# Four helices on a methyltransferase: reading a minibinder interface

The target is a Methyltransferase type 11 domain-containing protein from Pseudomonadota, and the starting design is a 93-residue helical minibinder against it.

Target sequence: MTEQKTSQVTQAQVATDFDNVAGDYEDKINSALAFAGREHSFYIDIKREHILRLGREHFPDLTELDVLDLGCGLGAYHPGLEGKFRELHGIDVSAQSVELAAARHPFVHYSTFDGARLPYRDGQFSIVFTVCVMHHVPPPQWTGFVAEIFRVTKAGGLVLVFEHNPYNPATQYIVKTCDIDKDAVLLRPGKLRRMFADAGFAKVETKTIISVPPAGQFLSRLDSFLGHLPFGAQYYLSGVKPPA

Starting binder sequence: MSQEELYVFIVAYVVGKILQDAESFKQYADDSGMSAKEVARKFAAVYSFLLGPDFTKGFGVDKLDGMSDEEVLEVFRRMHRKFEREFLEKLRQ

Backbone model:
């Protein structure tokens, strides 16, 4: 009887403590997620470096390559890419965004398109990359979108897709609080791998990225200690169009 | 506890909670390109880093290679329940 009464009091105390901590927990979550979401330029720099690194791993000389940024918006990735490729192309459905991007980055060849057919020849680009674009594409159009990526990619060429990691709570918080993304269906890495493999790409792989903000010594030690965290805020897919 | 440290605790807690469901655990392993035991090892390493090297003792993490996926998930579930308790206690301090 005494131990059962003690156990009931402990359970009630744990339930009360959980309710109190749940309030503090929610505030602490929101603060930590707001902290993680504040480093926009950090995320751009990391992804640009992945594009360059993966390009250098796949090709002997980047300066001989024609490269497409599909869904380029205002060209956020373009300043750090000047002089890295033979030609850099950016394309978006927003004529206003393309106009502003062109004013900012005169070294880039900008175009607009209808979201379906790319105004490029078959096999035009050695690298096609797209960053946080596919979750805006309606799901019935995904197969066609990937088929156009495959078409404009050169035989032996590289495709890179960057997307939000649906398992990361900071991503879930941002999507929940963002009017533009609130109805988005985030792309799971496995599904994206299957879509690109089905379109004909080989060596289709995904890797999580953006585990550690650059200002964080604790997170840097954790990454060094554990290798890559399984919790990255984003991931990239890489794939190769087979040789002819 | 720093904001960086709290961030890692929160991510480990939220993801680990989602993965208590067997279907979610399997889907996460597939999406991550990991086996069930690789997932369990990654979380064990994170929990040990956050709460100390003795955290995982007694769960059989060193014997995961001999377990079925169902047994691995049960090891993971037990680790996460301990992690949740200790994390929530840490928040009260």
């Amino acid at each position: 009887m005494t131990e059962q009464k003690t156990s009931q009091v402990t359970q009630a105390q744990v339930a009360t403590d959980f309710d109190n901590v749940a309030g503090d927990y929610e505030d602490k979550i929101n603060s930590a997620l707001a902290f993680a979401g504040r480093e926009h330029s950090f995320y751009i720099d990391i992804k640009r470096e992945h594009i360059l690194r993966l390009g250098r791993e796949h090709f002997p000389d980047l300066t001989e390559l024609d490269v497409l940024d599909l869904g380029c918006g205002l060209g956020a990735y373009h300043p750090g890419l000047e002089g890295k490729f033979r030609e850099l192309h950016g394309i978006d459905v927003s004529a206003q965004s393309v106009e502003l991007a062109a004013a900012r980055h005169p070294f880039v060849h900008y175009s607009t398109f209808d979201g379906a057919r790319l105004p490029y020849r078959d096999g035009q680009f050695s690298i096609v990359f797209t960053v946080c674009v596919m979750h805006h594409v309606p799901p019935p159009q995904w197969t066609g979108f990937v088929a156009e990526i495959f078409r404009v990619t050169k035989a032996g060429g590289l495709v890179l897709v960057f997307e939000h990691n649906p398992y990361n709570p900071a991503t879930q918080y941002i999507v929940k609080t963002c009017d533009i993304d609130k109805d988005a269906v985030l792309l799971r890495p496995g599904k994206l791998r299957r879509m690109f493999a089905d379109a004909g790409f080989a060596k289709v792989e995904t890797k999580t990225i953006i585990s550690v903000p650059p200002a964080g010594q604790f997170l840097s030690r954790l990454d060094s200690f554990l290798g890559h965290l399984p919790f990255g805020a984003q991931y990239y897919l890489s794939g190769v169009k087979p040789p002819a | 506890m720093s904001q960086e440290e709290l961030y890692v605790f929160i991510v480990a807690y939220v993801v680990g909670k989602i993965l208590q469901d067997a279907e979610s655990f399997k889907q996460y392993a597939d999406d991550s390109g990991m086996s069930a035991k690789e997932v369990a090892r990654k979380f064990a390493a994170v929990y040990s880093f956050l709460l100390g090297p003795d955290f995982t003792k007694g769960f059989g993490v060193d014997k995961l290679d001999g377990m079925s996926d169902e047994e691995v998930l049960e090891v993971f579930r037990r680790m996460h329940r301990k992690f949740e308790r200790e994390f929530l206690e840490k928040l009260r301090q």

## The site

The binder covers a mostly greasy patch of the target with a charged rim. On the greasy side are the target's F18, V21 and Y25 near its N-terminus, P169 in a later helix, F218, L219 and L222 in another helix, and the loop residue F231. On the rim are the target's R188, R193 and R194, close to the polar edge of Y167.

Binder helix 1 lies across the middle of this patch. Helix 2 faces the arginines, helix 3 covers F231 and its surroundings, and helix 4 reaches V21 and Y25.

Every structure and every outcome below is computed with a model's interface score; nothing has been measured in a lab. In each round, one or two mutations are made to the best design so far, the baseline, and replace it only if the prediction improves.

## One position on each helix

Round 1 is Q27Y, in binder helix 2. It comes out behind in the prediction, so the baseline stays. In the baseline, Q27 rests against the target's R188. The new tyrosine still touches R188, adds a hydrogen bond to it, and reaches the target's E3 and T6. Next door, however, binder D31 loses its salt bridge with R188, and D30 loses its salt bridge with R194. A likely reading is that the bulky ring gains contacts of its own at the expense of stronger charge pairs beside it.

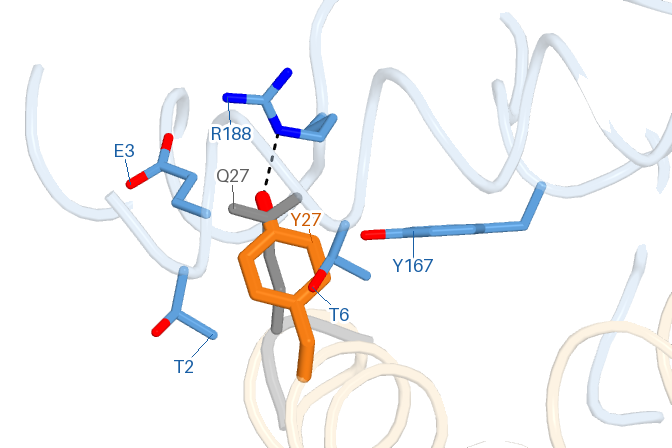
Close-up of Q27Y, with the old side chain in gray, the new one in orange and target residues including E3, T6, Y167 and R188 in blue. Here and below, any dashes link polar atoms that lie close in one sampled model; some don't hold up in repeat predictions, and the text doesn't count them.

Round 2 is Y7L, in binder helix 1. This mutation is computed to be unfavorable, and Y7 is kept. Y7 does two jobs in the baseline: it sits against the target's A36 and hydrogen-bonds to the target's N168. Leucine keeps the first contact but has no hydroxyl for the second. Binder E4 also loses a hydrogen bond to the backbone of the target's G216. The missing polar contact probably matters here, since the greasy one survives.

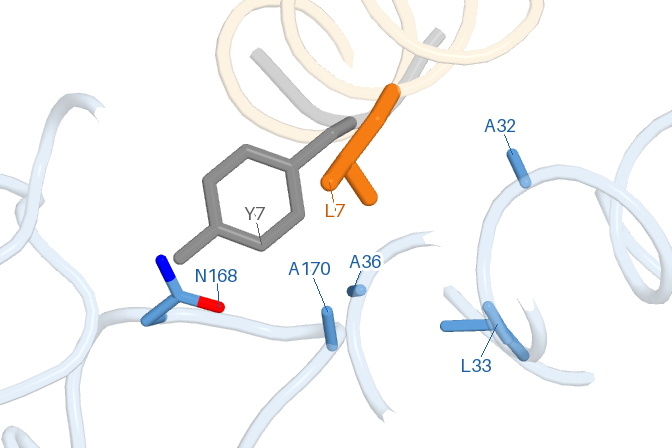
Close-up of Y7L in the binder, with target residues including A36 and N168.

Round 3 is L91Q, near the end of binder helix 4. It is inferior by the score, and the baseline is unchanged. L91 nestles against the target's V21 and Y25. Glutamine keeps Y25, loses V21, and picks up the target's K28 through both contact and a hydrogen bond. The new bond apparently doesn't repay the cost of putting an uncharged polar group where a greasy one was.

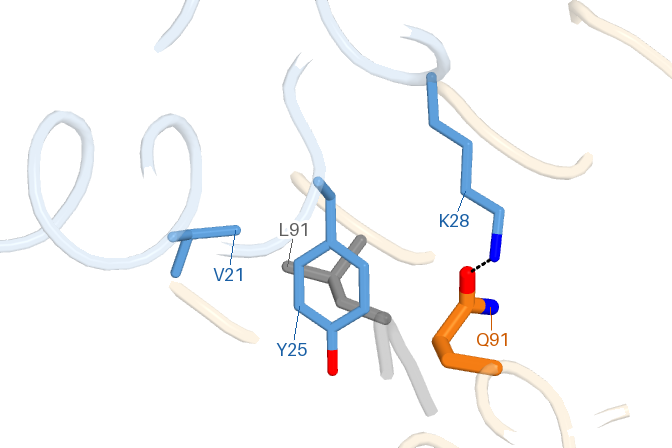
Close-up of L91Q in the binder, with target residues V21, Y25 and K28.

Round 4 is K42A, in binder helix 3. It is predicted to be neutral, so it is not carried forward. K42 hydrogen-bonds to the backbone of the target's H228, and alanine makes no lasting contact with the target at all. Elsewhere, binder Y28 gains contact with the target's P230, while A12 loses F231 and F49 loses F225. Lysine is long and flexible, so its single hydrogen bond may be worth little in the model.

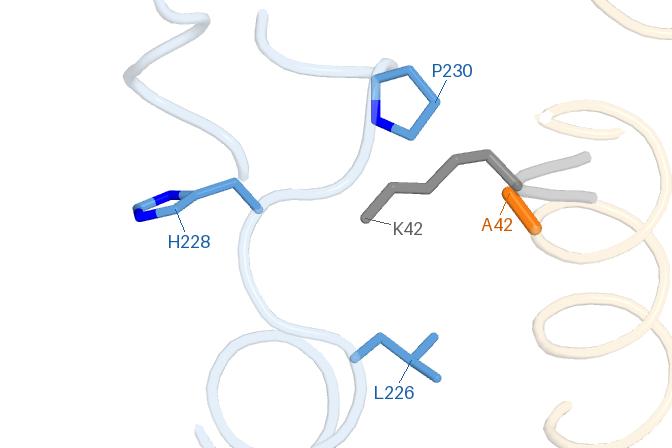
Close-up of K42A in the binder, with target residues L226, H228 and P230.

## Helix 2 and a neighbor on helix 3

Round 5 is D31F, in binder helix 2. It is predicted to be strongly deleterious, and D31 stays. This aspartate is the busiest polar residue in the interface. Its side chain forms a salt bridge with the target's R188 and hydrogen bonds to Y167 and to the backbone of G190, while its own backbone hydrogen-bonds to R193. The model gives no trustworthy placement for the phenylalanine version, so its new contacts can't be described. What is certain is that phenylalanine carries no charge to pair with R188 and no polar group to replace those side-chain hydrogen bonds, which plausibly accounts for much of the drop.

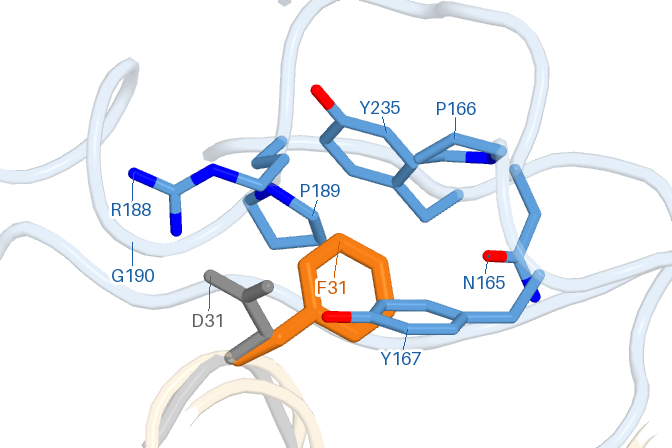
Close-up of D31F laid onto the earlier design's pose, with target residues including Y167, R188, P189 and G190.

Round 6 joins two mutations, Q27A/F43Y, in binder helices 2 and 3. The pair comes out behind in the prediction, and neither change is kept. At position 27, alanine is too short to do more than graze the target's Y167 and R188. At position 43, tyrosine stays against the target's F231, just as phenylalanine did. Binder A12 loses its contact with F231, and D30 again loses its salt bridge with R194. The shortened side chain at 27 is one plausible cause, but the added hydroxyl at 43 can't be cleared, because the two were tested only together.

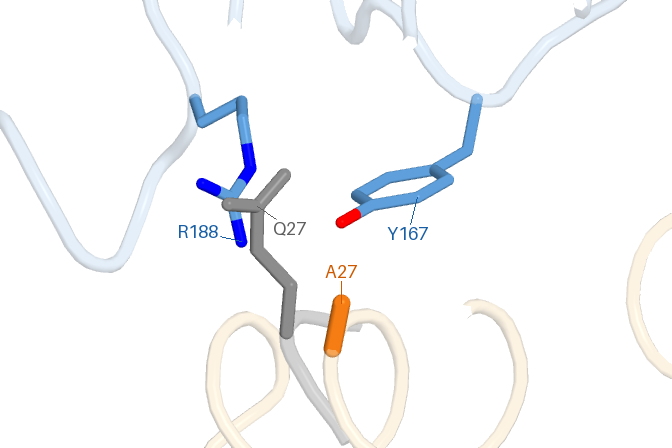
Close-up of Q27A in the binder, with target residues Y167 and R188.

Round 7 is another pair, Q27E/Y28F, on adjacent residues of binder helix 2. It is far inferior by the score, and the baseline holds. Y28 rests on the target's Y167 and hydrogen-bonds to the backbone of P230; phenylalanine cannot make that bond. A glutamate at 27 might be expected to suit the nearby R188, so simple charge matching doesn't explain the result. The model offers no reliable pose for the pair, and the size of the drop remains unexplained.

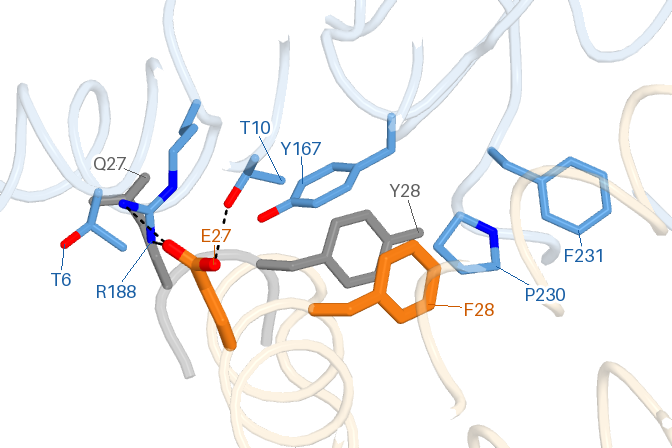
Close-up of Q27E/Y28F in the binder, with target residues including Y167, R188, P230 and F231.

## Helix 4 and helix 1 again

Round 8 is L91R, back in binder helix 4. It is predicted to be harmless but no improvement, so leucine remains in the baseline. Arginine keeps the contact with the target's Y25, gives up V21, and forms a salt bridge with the target's D24. Some neighbors shift too: binder Q3 and L6 gain contacts, while E4 loses its hydrogen bond to G216 and V8 loses L222. Compared with the glutamine of round 3, arginine brings a full positive charge to an acidic partner, which may be what offsets the lost greasy contact.

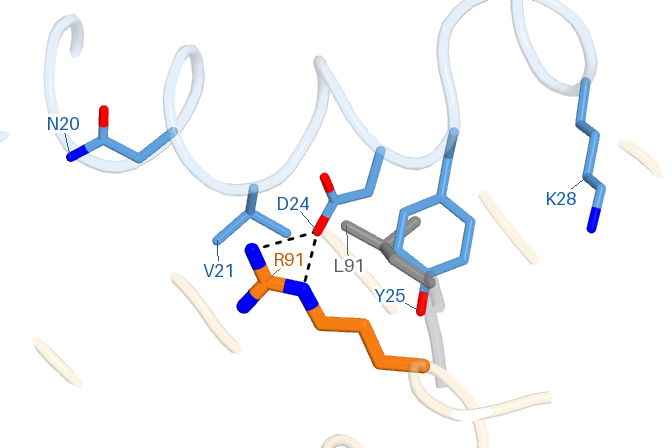
Close-up of L91R in the binder, with target residues including V21, D24, Y25 and K28.

Round 9 is Y7F, a second test of that helix 1 position. The mutation is predicted to be harmful, and Y7 stays. Phenylalanine is tyrosine without the hydroxyl, so this is a cleaner probe than leucine: the ring remains, but the hydrogen bond to the target's N168 cannot form. No dependable pose comes with the variant, so its actual contacts are unknown. Still, both replacements at this position lack the hydroxyl, and both score worse.

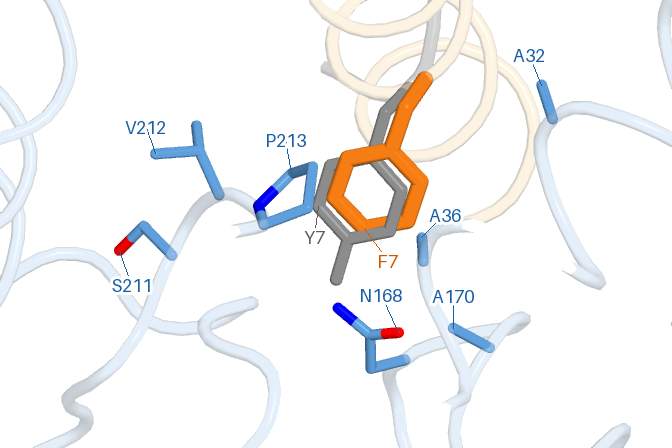
Close-up of Y7F in the binder, with target residues including A36, N168 and P213.

## Helix 2 and the loop that follows

Round 10 is G33Q, in the binder loop between helices 2 and 3. It comes out ahead in the prediction and becomes the new baseline. Glycine has no side chain, and G33 makes no lasting contact with the target. Glutamine reaches over to the target's R193. The simplest inference is that a polar side chain now fills space beside an arginine that was previously left unused.

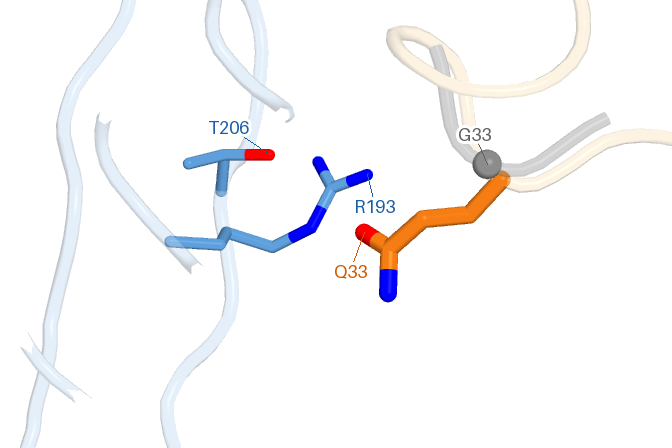
Close-up of G33Q in the binder, with target residues R193 and T206.

Round 11, made on the G33Q baseline, is S24A in binder helix 2. The score hardly distinguishes it from the baseline, which stays as it was. S24 only grazes the target's T6, and alanine touches nothing consistently. With so little contact to begin with, there is little to lose.

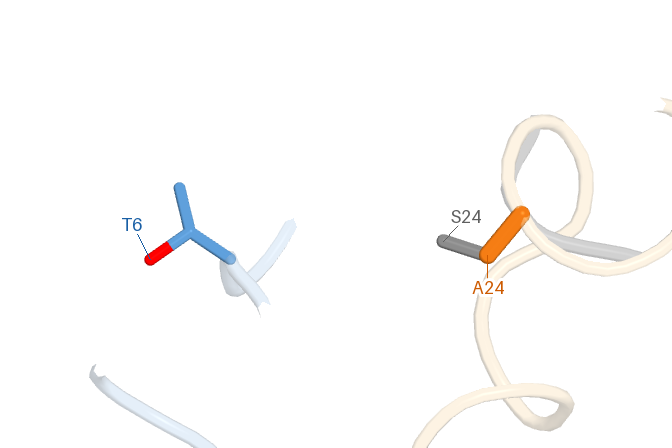
Close-up of S24A in the binder, with target residue T6.

Round 12 is Y28F, this time on its own. It is computed to be unfavorable, and tyrosine stays. The phenylalanine ring sits well enough, touching the target's Y167 and P230, but the hydrogen bond to the backbone of P230 is gone. Binder K42 also loses contact with P230. As the aromatic contact persists, the missing hydroxyl is the likeliest cause. This mutation may have contributed to the result of round 7, though that drop was larger and Q27E was never tried alone.

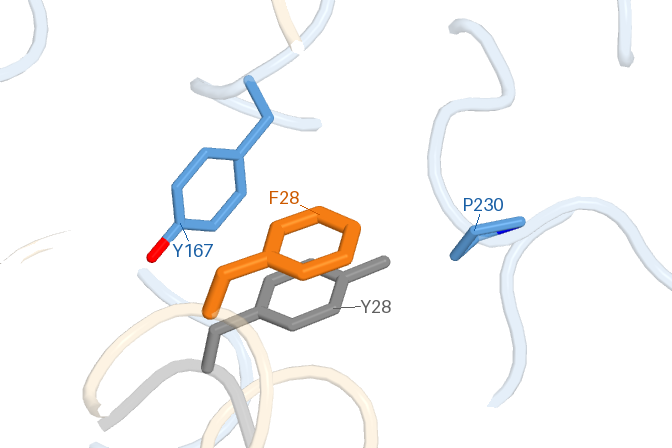
Close-up of Y28F in the binder, with target residues Y167 and P230.

## Along helix 1

Round 13 is I18Q, toward the end of binder helix 1. It is predicted to be beneficial and joins G33Q in the baseline. I18 makes only passing contact with the target's Y167. Glutamine lies against the target's T10 and hydrogen-bonds both to Q172 and to the backbone of Y167. Nearby, binder M34 gains contact with P230 as K42 loses it. Isoleucine could not satisfy those polar groups, and glutamine can, which is the probable source of the gain.

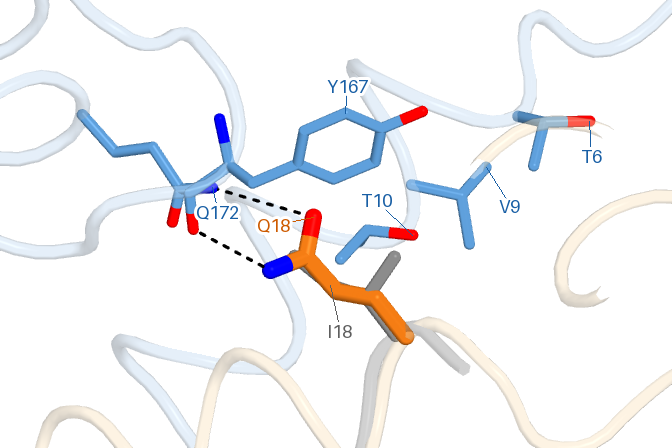
Close-up of I18Q in the binder, with target residues including T10, Y167 and Q172.

Round 14 is E4K/Q18N, both in binder helix 1. The pair is inferior by the score, so E4 and Q18 are retained. At position 4, lysine keeps the target's L219 and adds F35 and A215. At position 18, asparagine loses both hydrogen bonds and only brushes Q13, V14 and D17. Asparagine is shorter than glutamine, so it may simply fall short. That points toward position 18, but the charge reversal at position 4 was never tested separately and could share the blame.

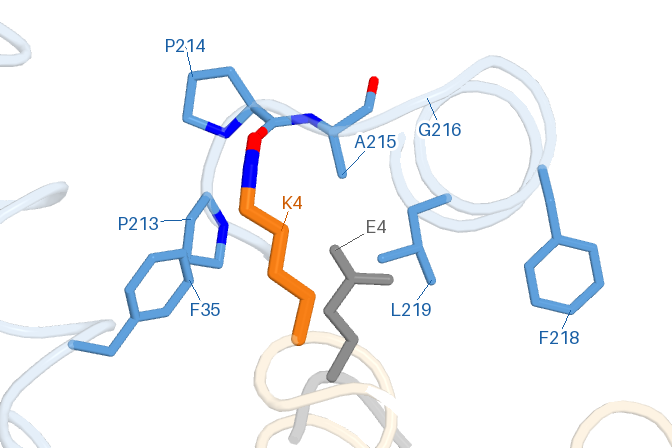
Close-up of E4K in the binder, with target residues including F35, A215, G216 and L219.

Round 15 is V8L/V15I, again both in binder helix 1. Together they are predicted to be helpful, and both enter the baseline. V8 touches the target's L222; leucine turns to F231 instead. V15 already meets F231, and isoleucine keeps that contact while adding Y167. A few contacts vanish elsewhere: binder Y7 loses V212, V46 loses L226 and F49 loses F225. Each new side chain is slightly larger and just as greasy, which suits an aromatic surface, but the pair can't be divided into individual contributions.

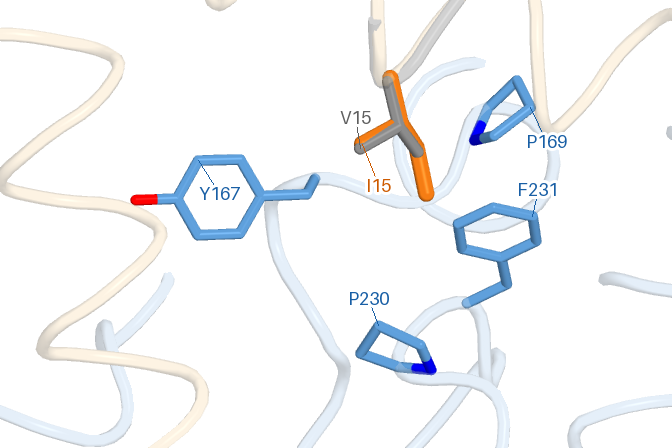
Close-up of V15I in the binder, with target residues Y167, P169, P230 and F231.

## The design that results

The best design of the run carries four mutations relative to the start: V8L, V15I, I18Q and G33Q. It is computed to be far better than the starting design, with a confidently modelled interface. In that final model, binder Q33 also hydrogen-bonds to the target's T206, in addition to touching R193.

Final binder sequence: MSQEELYLFIVAYVIGKQLQDAESFKQYADDSQMSAKEVARKFAAVYSFLLGPDFTKGFGVDKLDGMSDEEVLEVFRRMHRKFEREFLEKLRQ

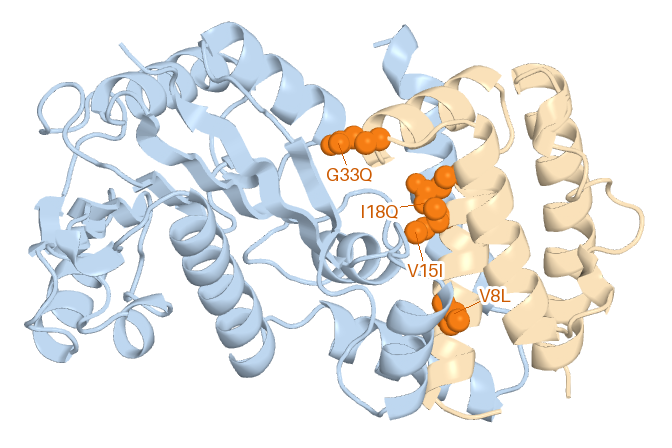
The whole final complex, with the target in pale blue, the binder in pale orange and the side chains that differ from the start as orange spheres.

## What this target wants from a binder

The predictions favor a greasy center with carefully placed polar groups around it. In the middle, binder positions 8, 11, 12, 15, 43 and 46 surround the target's F231. They call for aliphatic or aromatic side chains, and somewhat larger ones at 8 and 15 score better as a pair.

Facing the target's arginines, position 31 wants an aspartate, and a greasy replacement is predicted to be very costly. D30 adds charge pairing of its own. Q27 beside them is best left alone: all three replacements score worse, though two were tested alongside other mutations.

Positions 7 and 28 want tyrosine, not just any aromatic. Removing the hydroxyl alone scores worse at both. The case is clearer at 28, where the hydrogen bond to P230 persists in the final model; Y7's bond to N168 is not seen there.

Positions 18 and 33 favor glutamine, which reaches polar partners that the original residues left unused. Asparagine at 18 looks too short, with the doubt that E4K came with it.

Position 91 accepts leucine, or arginine near the target's D24, but not glutamine. Positions 24 and 42 tolerate alanine, so they are reasonable places to change a residue for other reasons.

The things to avoid are greasy side chains where the target offers charge, lost hydroxyls on the two tyrosines, and new bulk that disturbs the salt bridges next to it. A mutation can gain contacts of its own and still score worse, as Q27Y shows, so its neighbors deserve as much attention as the new side chain.